# Mutating an antibody Fv against an Fe-S metabolism associated protein

The target is an Fe-S metabolism associated domain-containing protein from Verrucomicrobiota, possibly a single domain of it.

Target sequence: MPPALQELIDFFEHLPESERRDNLISMAETVDAHAPQPGQSYEVEEVRKDPECADTVGIFLQQDEGGRVRFAVTLGPRVQTLTRALAAILCRGLNGCTAAEILAISPDFIPRIVGAELVRLRSQTVYYVLQRMKQAAENAIVKA

Starting antibody Fv: VH: QVQLKESGPGLVAPSQSLSITCTVSGFSLTSYGINWVRQPPGKGLEWLGMISYIDYKLYNSALKSRLSISKDNSKSQVFLKMNSLHTDDTARYYCARMDDDNPDYWGQGTTLTVSS VL: DIQMTQSPASLSASVGETVTITCRASGNVIYDLAWYQQKQGKSPQLLVYYADDLADGVPSRFSGSGSGTQYSLKINSLQPEDFGSYYCQHSILLVSTFGGGTKLEIK

Co-folded model of the target and the binder:
Amino acid sequence: MPPALQELIDFFEHLPESERRDNLISMAETVDAHAPQPGQSYEVEEVRKDPECADTVGIFLQQDEGGRVRFAVTLGPRVQTLTRALAAILCRGLNGCTAAEILAISPDFIPRIVGAELVRLRSQTVYYVLQRMKQAAENAIVKA
Amino acid sequence: QVQLKESGPGLVAPSQSLSITCTVSGFSLTSYGINWVRQPPGKGLEWLGMISYIDYKLYNSALKSRLSISKDNSKSQVFLKMNSLHTDDTARYYCARMDDDNPDYWGQGTTLTVSS
Amino acid sequence: DIQMTQSPASLSASVGETVTITCRASGNVIYDLAWYQQKQGKSPQLLVYYADDLADGVPSRFSGSGSGTQYSLKINSLQPEDFGSYYCQHSILLVSTFGGGTKLEIK
Repeated sequence: MPPALQELIDFFEHLPESERRDNLISMAETVDAHAPQPGQSYEVEEVRKDPECADTVGIFLQQDEGGRVRFAVTLGPRVQTLTRALAAILCRGLNGCTAAEILAISPDFIPRIVGAELVRLRSQTVYYVLQRMKQAAENAIVKA
Repeated sequence: QVQLKESGPGLVAPSQSLSITCTVSGFSLTSYGINWVRQPPGKGLEWLGMISYIDYKLYNSALKSRLSISKDNSKSQVFLKMNSLHTDDTARYYCARMDDDNPDYWGQGTTLTVSS
Repeated sequence: DIQMTQSPASLSASVGETVTITCRASGNVIYDLAWYQQKQGKSPQLLVYYADDLADGVPSRFSGSGSGTQYSLKINSLQPEDFGSYYCQHSILLVSTFGGGTKLEIK
């Protein structure tokens, strides 16, 4: 498990339900800090609307000289709070991973962050951003 | 055909407890959740809490220490309990079916008066 | 906690007029906003959900709009049956709050 992602898991997993919800809302409010920077080049840029989401989601991936990935995201105005929270969490948690490390991550951590009940009630949406980021990582490997 | 009906004690003394039953028909509590909402006389709507079809429960944070929601799927009943009643708890109490996140069908409500 | 401020608190209008009711949230509710109608002595009824989707059976003269922290309900060409109270509600991550309400009265 990547260290930054493990820190996020550890933070959310033991929160009481109301504090978990408040922190998910706070995380969603930070997602705009992960917007693509003007003039920055990205090896993968995928902007589209999928049925799993209420609006467009753009996934932007760049790699440094060591193959370490940084994600940026764009989210259409109707993208739901839970998807925004997971986008922010993953931009932070996957920062500095290699594409291969990203592809190896099991999604089993998601219930530990958002809670098993919310996963059951929102099963189509809670895995969406991770799936998109894994596809971007796979595309980055192919292009290299 | 979707129906919800609240039944409660009508009149309760301060400091006592409230128990209101929501009886539903035309849908299953294993497929839909229930919201509880109250309305003091001449005032607006106040959300009290919800119980989902999987028994997940959330409460209004200001009232959480006094509220409890439970259900019996086989009897098609949902229960609202509120402890330590105040005269400010005088209101019409509604249950409503939750479609996704929003109450779509409402009961007629039952009036609770908290008075000595 | 996200608070909902609804305006105006009361509104007088004539049949055939167009009115707009506004709801402002203290934080971004991201289209998780619904509108309800409550006629005198009756239970509330859902009009609009997800900010701009009409509930089944709601006449097209009702429309919802908005984004972020500010949302509106518009009623075109008021009919006699439209008079009553209107409430907005957010439901972010299944926790709900209602606005204070708007009483719409016949002029």

The site comprises a helical stretch from target E17 to E29, the loop and helix from P77 to R84, and the segment from E117 to R122. Numbering runs sequentially along each chain, not by an antibody scheme, and residues without a heavy-chain or light-chain label belong to the target.

All structures and binding outcomes here are predicted, and none is measured. Each mutant is made from, and compared with, the best design so far, called the template.

## Light-chain G27R

Light-chain G27R is predicted to strengthen binding greatly. The CDR-L1 glycine has no steady contact, whereas arginine forms a hydrogen bond to S26 and a salt bridge with E29. A long, positive side chain probably suits this acidic spot on the helix. Although heavy-chain L58 loses contact with E17, the mutant becomes the template.

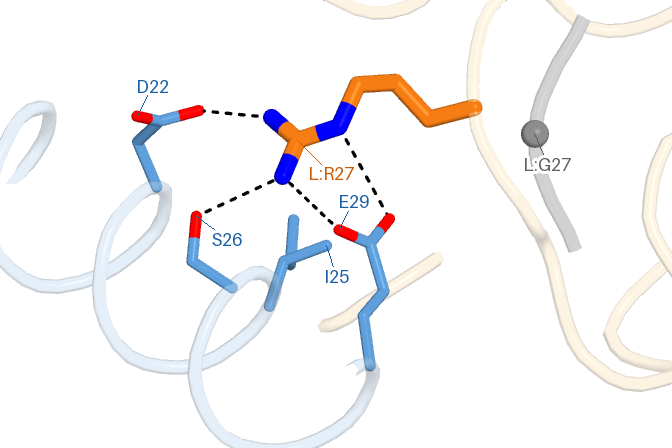
Light-chain G27R near target D22, I25, S26 and E29, with the old side chain gray, the new one orange and target residues blue. Only one of the repeated predictions is pictured each time, with dashes for its possible hydrogen bonds; the description keeps to bonds found in a majority of the models.

## Light-chain D32R

Predicted binding is reduced by light-chain D32R. This CDR-L1 aspartate has no stable contact, and arginine reaches Q80, so the added contact does not explain the decline. Positive charge may be unwelcome at a site already carrying R78 and R122. The template stays.

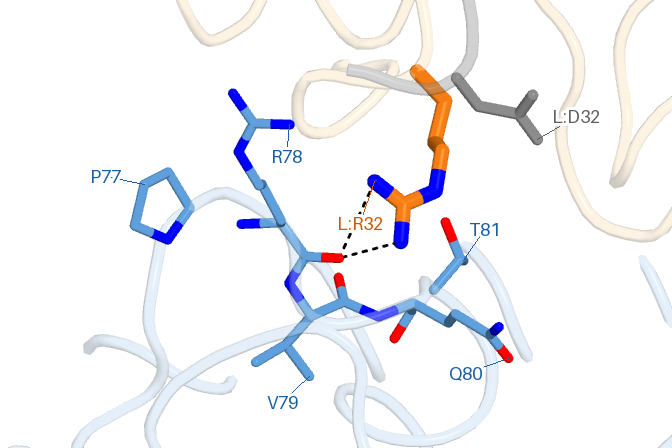
Light-chain D32R beside target P77, R78, V79, Q80 and T81.

## Heavy-chain Y53Q + light-chain I92V

Together, heavy-chain Y53Q + light-chain I92V are predicted to be helpful. In CDR-H2, the tyrosine lies against L121, which glutamine only grazes. In CDR-L3, valine keeps the isoleucine's contacts with I25 and T81, while light-chain R27 now also rests on I25. The contacts give no clear cause, and neither mutation can be credited alone. Both enter the template.

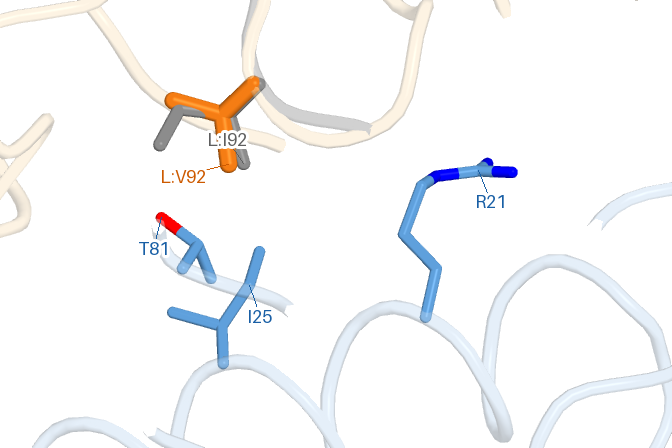
Light-chain I92V with target R21, I25 and T81.

## Light-chain V92P

The light-chain V92P mutant is far less likely to bind, by the model. Proline keeps I25 but loses T81. Light-chain R27 also lets go of I25 and S26, and light-chain Y31 of R78, despite some new heavy-chain contacts. Proline's constrained backbone may distort CDR-L3 and shift the neighboring loop. Valine is retained.

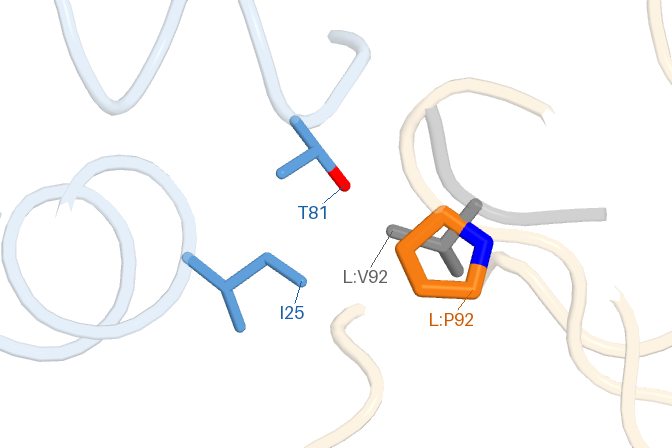
Light-chain V92P next to target I25 and T81.

## Light-chain D52V

Light-chain D52V leaves predicted binding about unchanged. The CDR-L2 aspartate forms a salt bridge with R78, while valine hardly reaches it, and light-chain Y50 loses a backbone hydrogen bond to the same arginine. The bridge appears dispensable, perhaps because water competes for these charges. The template keeps aspartate.

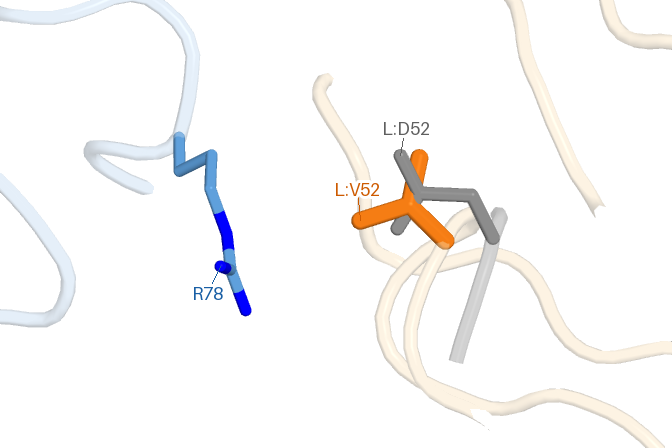
Light-chain D52V and target R78.

## Heavy-chain S52W + light-chain R27G

Heavy-chain S52W + light-chain R27G is predicted to be very harmful. Tryptophan in CDR-H2 contacts L121, just as serine does. Glycine gives up the arginine's hold on I25 and S26 and its salt bridge with E29. Given the earlier gain from G27R, the reversion is the likely culprit, though tryptophan may contribute. Neither mutation is kept.

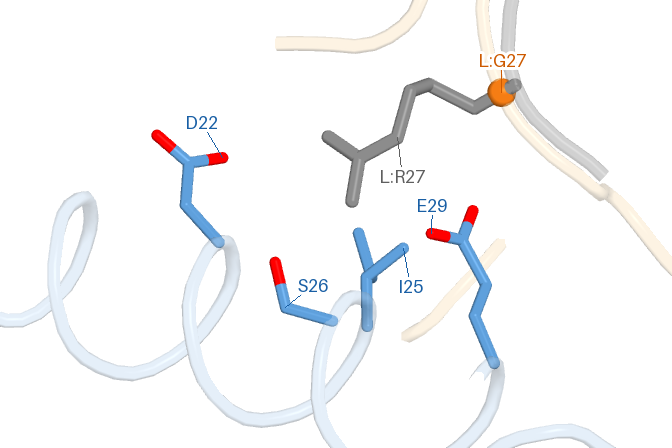
Light-chain R27G with target D22, I25, S26 and E29.

## Light-chain R27G + D32R

The model rates light-chain R27G + D32R as less likely to bind. Glycine again forfeits the interactions with I25, S26 and E29. The new arginine lies against Q80 but also close to the positive R122, supporting the idea of repulsion. A new salt bridge from light-chain D1 to R21 evidently does not compensate, and the template stands.

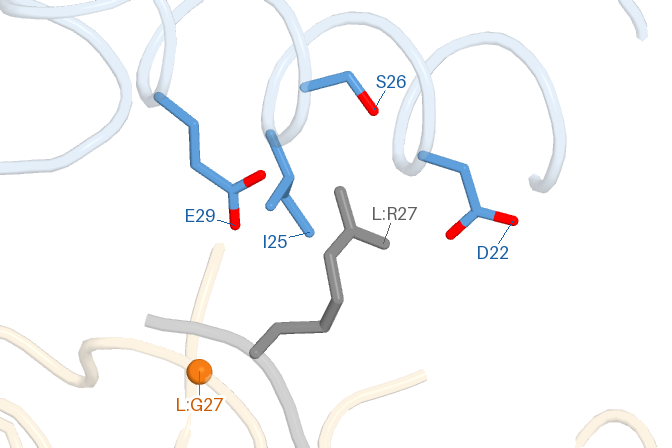
Light-chain R27G beside target D22, I25, S26 and E29.

## Light-chain R27G + Y31K

With light-chain R27G + Y31K, predicted binding is sharply reduced. In the template, the arginine grips I25, S26 and E29, and the CDR-L1 tyrosine lies against P77 and R78. The mutant cannot be placed reliably on the target, so its contacts are unknown. Removing both supports, and possibly putting lysine near R78, could account for this. The pair is dropped.

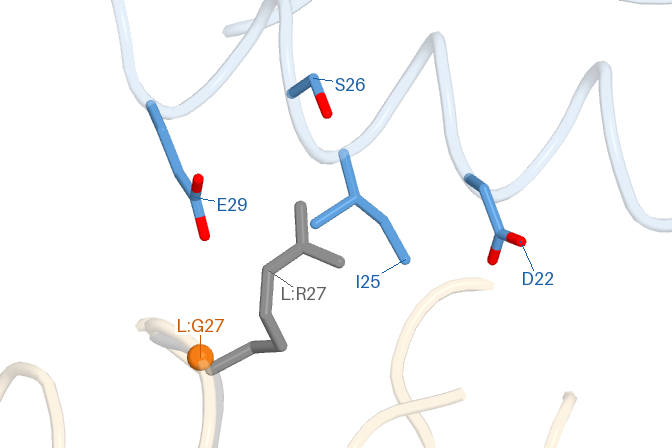
Light-chain R27G shown with target D22, I25, S26 and E29.

## Light-chain I30Y + D32E

Light-chain I30Y + D32E is predicted to strengthen binding substantially. In this template the CDR-L1 isoleucine contacts only R84, whereas tyrosine covers both T81 and R84. Glutamate, a carbon longer than aspartate, turns a glancing contact with Q80 into a firm one. Light-chain I2 also meets I25, and heavy-chain Q53 settles on L121. Fuller packing plausibly explains the gain, though the individual shares are unknown. This mutant is the new template.

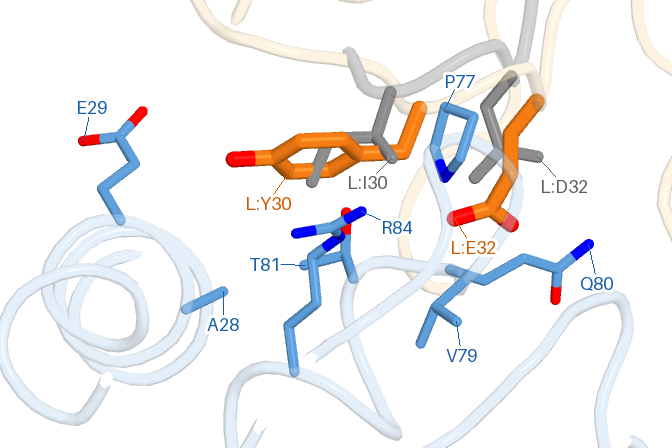
Light-chain I30Y + D32E among target A28, E29, P77, V79, Q80, T81 and R84.

## Heavy-chain I54V + light-chain R27Y

Heavy-chain I54V + light-chain R27Y is predicted to weaken binding. The shorter valine in CDR-H2 keeps L121 but loses E117 and R120. Tyrosine keeps I25 but replaces neither the hydrogen bond to S26 nor the salt bridge with E29, although light-chain Y30 now bonds to E29. Either loss could matter, and neither mutation carries forward.

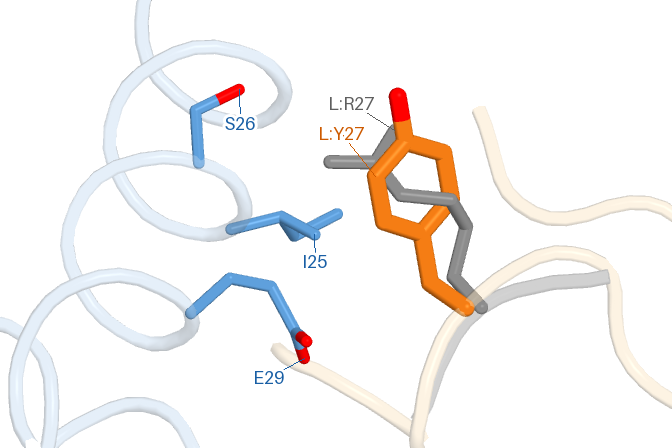
Light-chain R27Y near target I25, S26 and E29.

## Light-chain Y30W + V92Q

Predicted binding is reduced for light-chain Y30W + V92Q. Tryptophan adds A28 and E29 to the tyrosine's contacts, and glutamine keeps I25 and T81 while adding a hydrogen bond to T81. However, light-chain R27 loses its bond to S26 and light-chain I2 leaves I25. The larger side chains may displace their neighbors, so extra contacts need not mean a better fit. The template is unchanged.

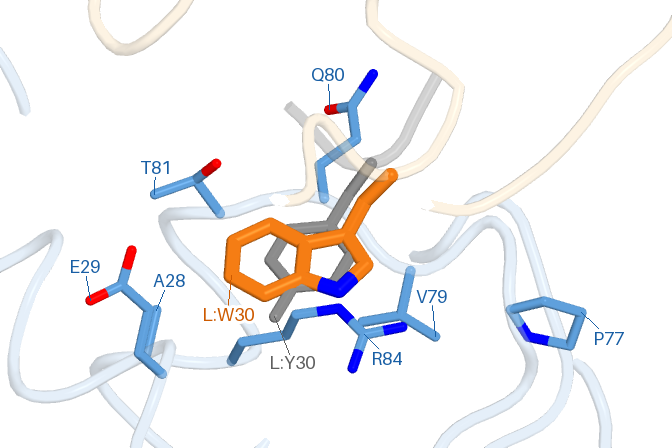
Light-chain Y30W with target A28, E29, P77, V79, Q80, T81 and R84.

## Heavy-chain L58G + D100S

The combination heavy-chain L58G + D100S is predicted to be harmful. The CDR-H2 leucine rests on E17 and the CDR-H3 aspartate brushes R122, but neither replacement holds a contact. Lost packing, a floppier loop or less negative charge near R122 could each be responsible. Both original residues stay.

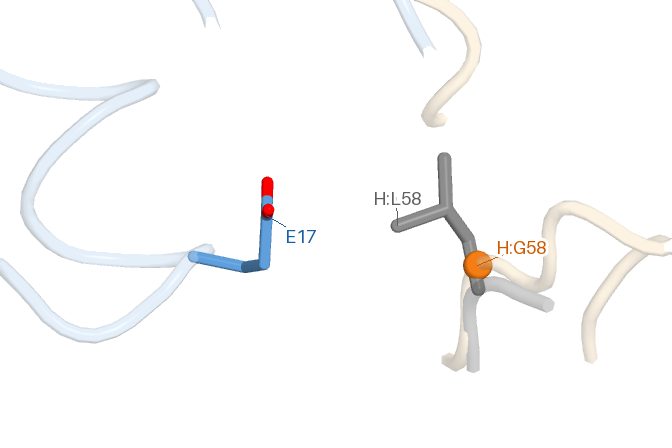
Heavy-chain L58G and target E17.

## Light-chain R27N + L93I

Light-chain R27N + L93I makes the antibody less likely to bind, by the model. Asparagine keeps I25 and hydrogen-bonds to E29, but offers no salt bridge and misses S26. The CDR-L3 leucine nestles among R21, L24, I25, T81 and L82. Isoleucine, which branches closer to the backbone, trades I25 and L82 for L118. Charge and shape may both count here, and the pair is discarded.

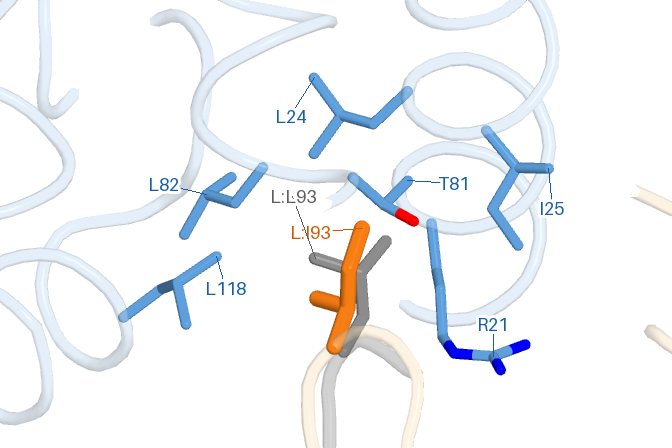
Light-chain L93I among target R21, L24, I25, T81, L82 and L118.

## Light-chain D52Y

Light-chain D52Y is predicted to weaken binding. Tyrosine loses the salt bridge with R78 and finds no lasting contact, while light-chain D53 pairs with R78 instead. Since valine was tolerated here in an earlier template, the lost bridge is an unconvincing explanation. The bulky ring may be the problem, though the contacts do not show how. Aspartate remains.

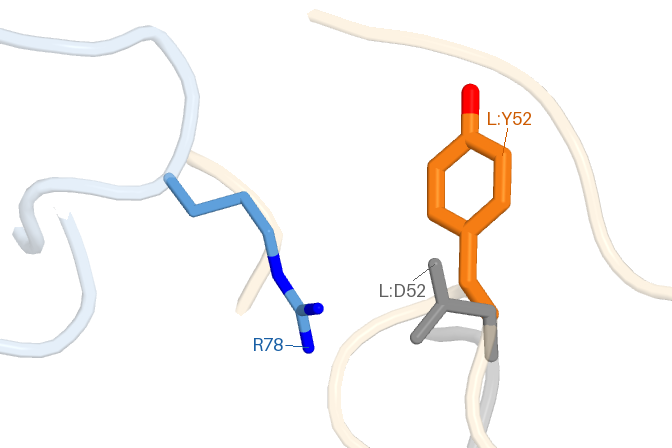
Light-chain D52Y beside target R78.

## Heavy-chain I54D + D101W

Predicted binding is essentially unchanged with heavy-chain I54D + D101W. The new aspartate abandons the isoleucine's contacts with E117, R120 and L121. In CDR-H3, tryptophan replaces a salt bridge to R122 with packing against L121 and R122. Other contacts rearrange, including a new salt bridge from heavy-chain K64 to E17. Gains and losses may cancel, and the template is kept.

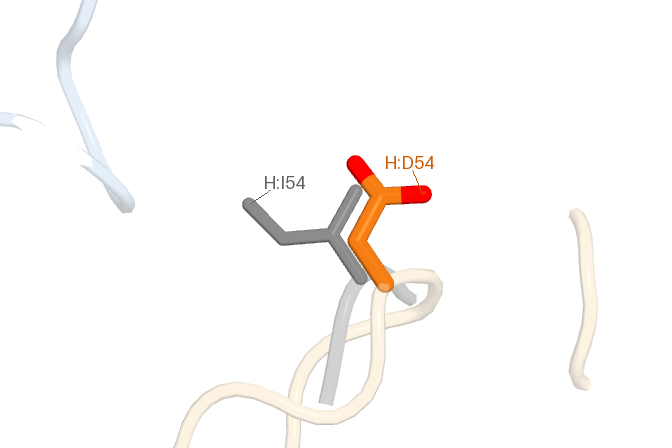
Heavy-chain I54D, with the old binder laid onto the new pose and no target residue close enough to be drawn.

## Light-chain E32N

Light-chain E32N is predicted to be harmless, with no clear benefit. The shorter, neutral asparagine only skims Q80, where glutamate sits firmly. Light-chain L93 loses I25, while light-chain Y50 regains its backbone bond to R78. Neither negative charge nor close Q80 contact seems essential. This hints, without proving it, that light-chain I30Y supplied much of the earlier paired gain. Glutamate stays in the template.

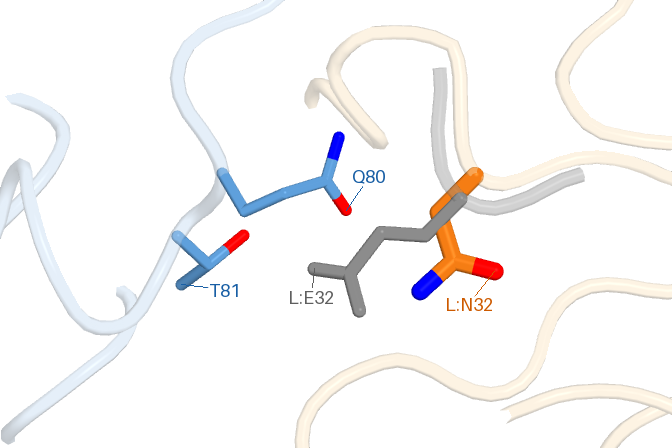
Light-chain E32N near target Q80 and T81.

## The best design

The best design carries heavy-chain Y53Q and light-chain G27R + I30Y + D32E + I92V. Its modelled interface is confident, and it is predicted to bind far better than the starting Fv.

Final sequence: VH: QVQLKESGPGLVAPSQSLSITCTVSGFSLTSYGINWVRQPPGKGLEWLGMISQIDYKLYNSALKSRLSISKDNSKSQVFLKMNSLHTDDTARYYCARMDDDNPDYWGQGTTLTVSS VL: DIQMTQSPASLSASVGETVTITCRASRNVYYELAWYQQKQGKSPQLLVYYADDLADGVPSRFSGSGSGTQYSLKINSLQPEDFGSYYCQHSVLLVSTFGGGTKLEIK

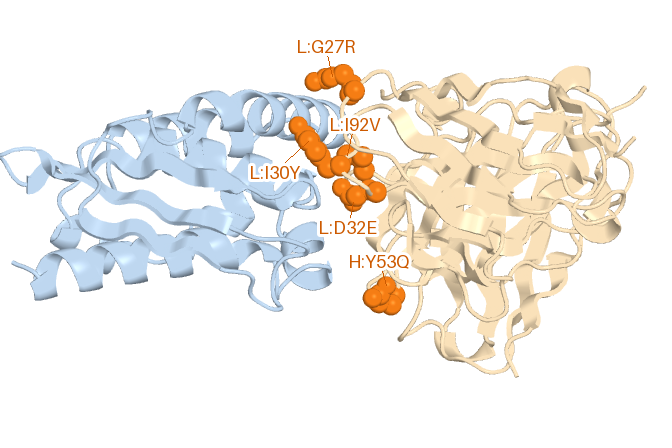
The final complex, with the target pale blue, the binder pale orange and side chains that differ from the start as orange spheres.

## What this target wants from a binder

The predictions most clearly favor arginine at light-chain 27, reaching I25, S26 and E29. It gives a large predicted gain alone, and every mutant replacing it fares worse, though each carries a second mutation.

With less direct evidence, they favor tyrosines at light-chain 30 and 31, against T81 and R84 and against P77 and R78, respectively. A compact valine at light-chain 92 and leucine at light-chain 93 suit the largely nonpolar patch around I25 and T81. Light-chain 32 accepts glutamate or asparagine, and light-chain 52 aspartate or valine.

On the heavy chain, CDR-H2 covers L121 and E17, and heavy-chain D101 pairs with R122. This side appears to allow more than one arrangement, though the mutants that only trim heavy-chain I54 or L58, alongside another mutation, lose predicted binding.

The predictions argue against arginine at light-chain 32, proline at light-chain 92 and tyrosine at light-chain 52. They also caution against adding bulk at light-chain 30 and 92 together simply to gain contacts.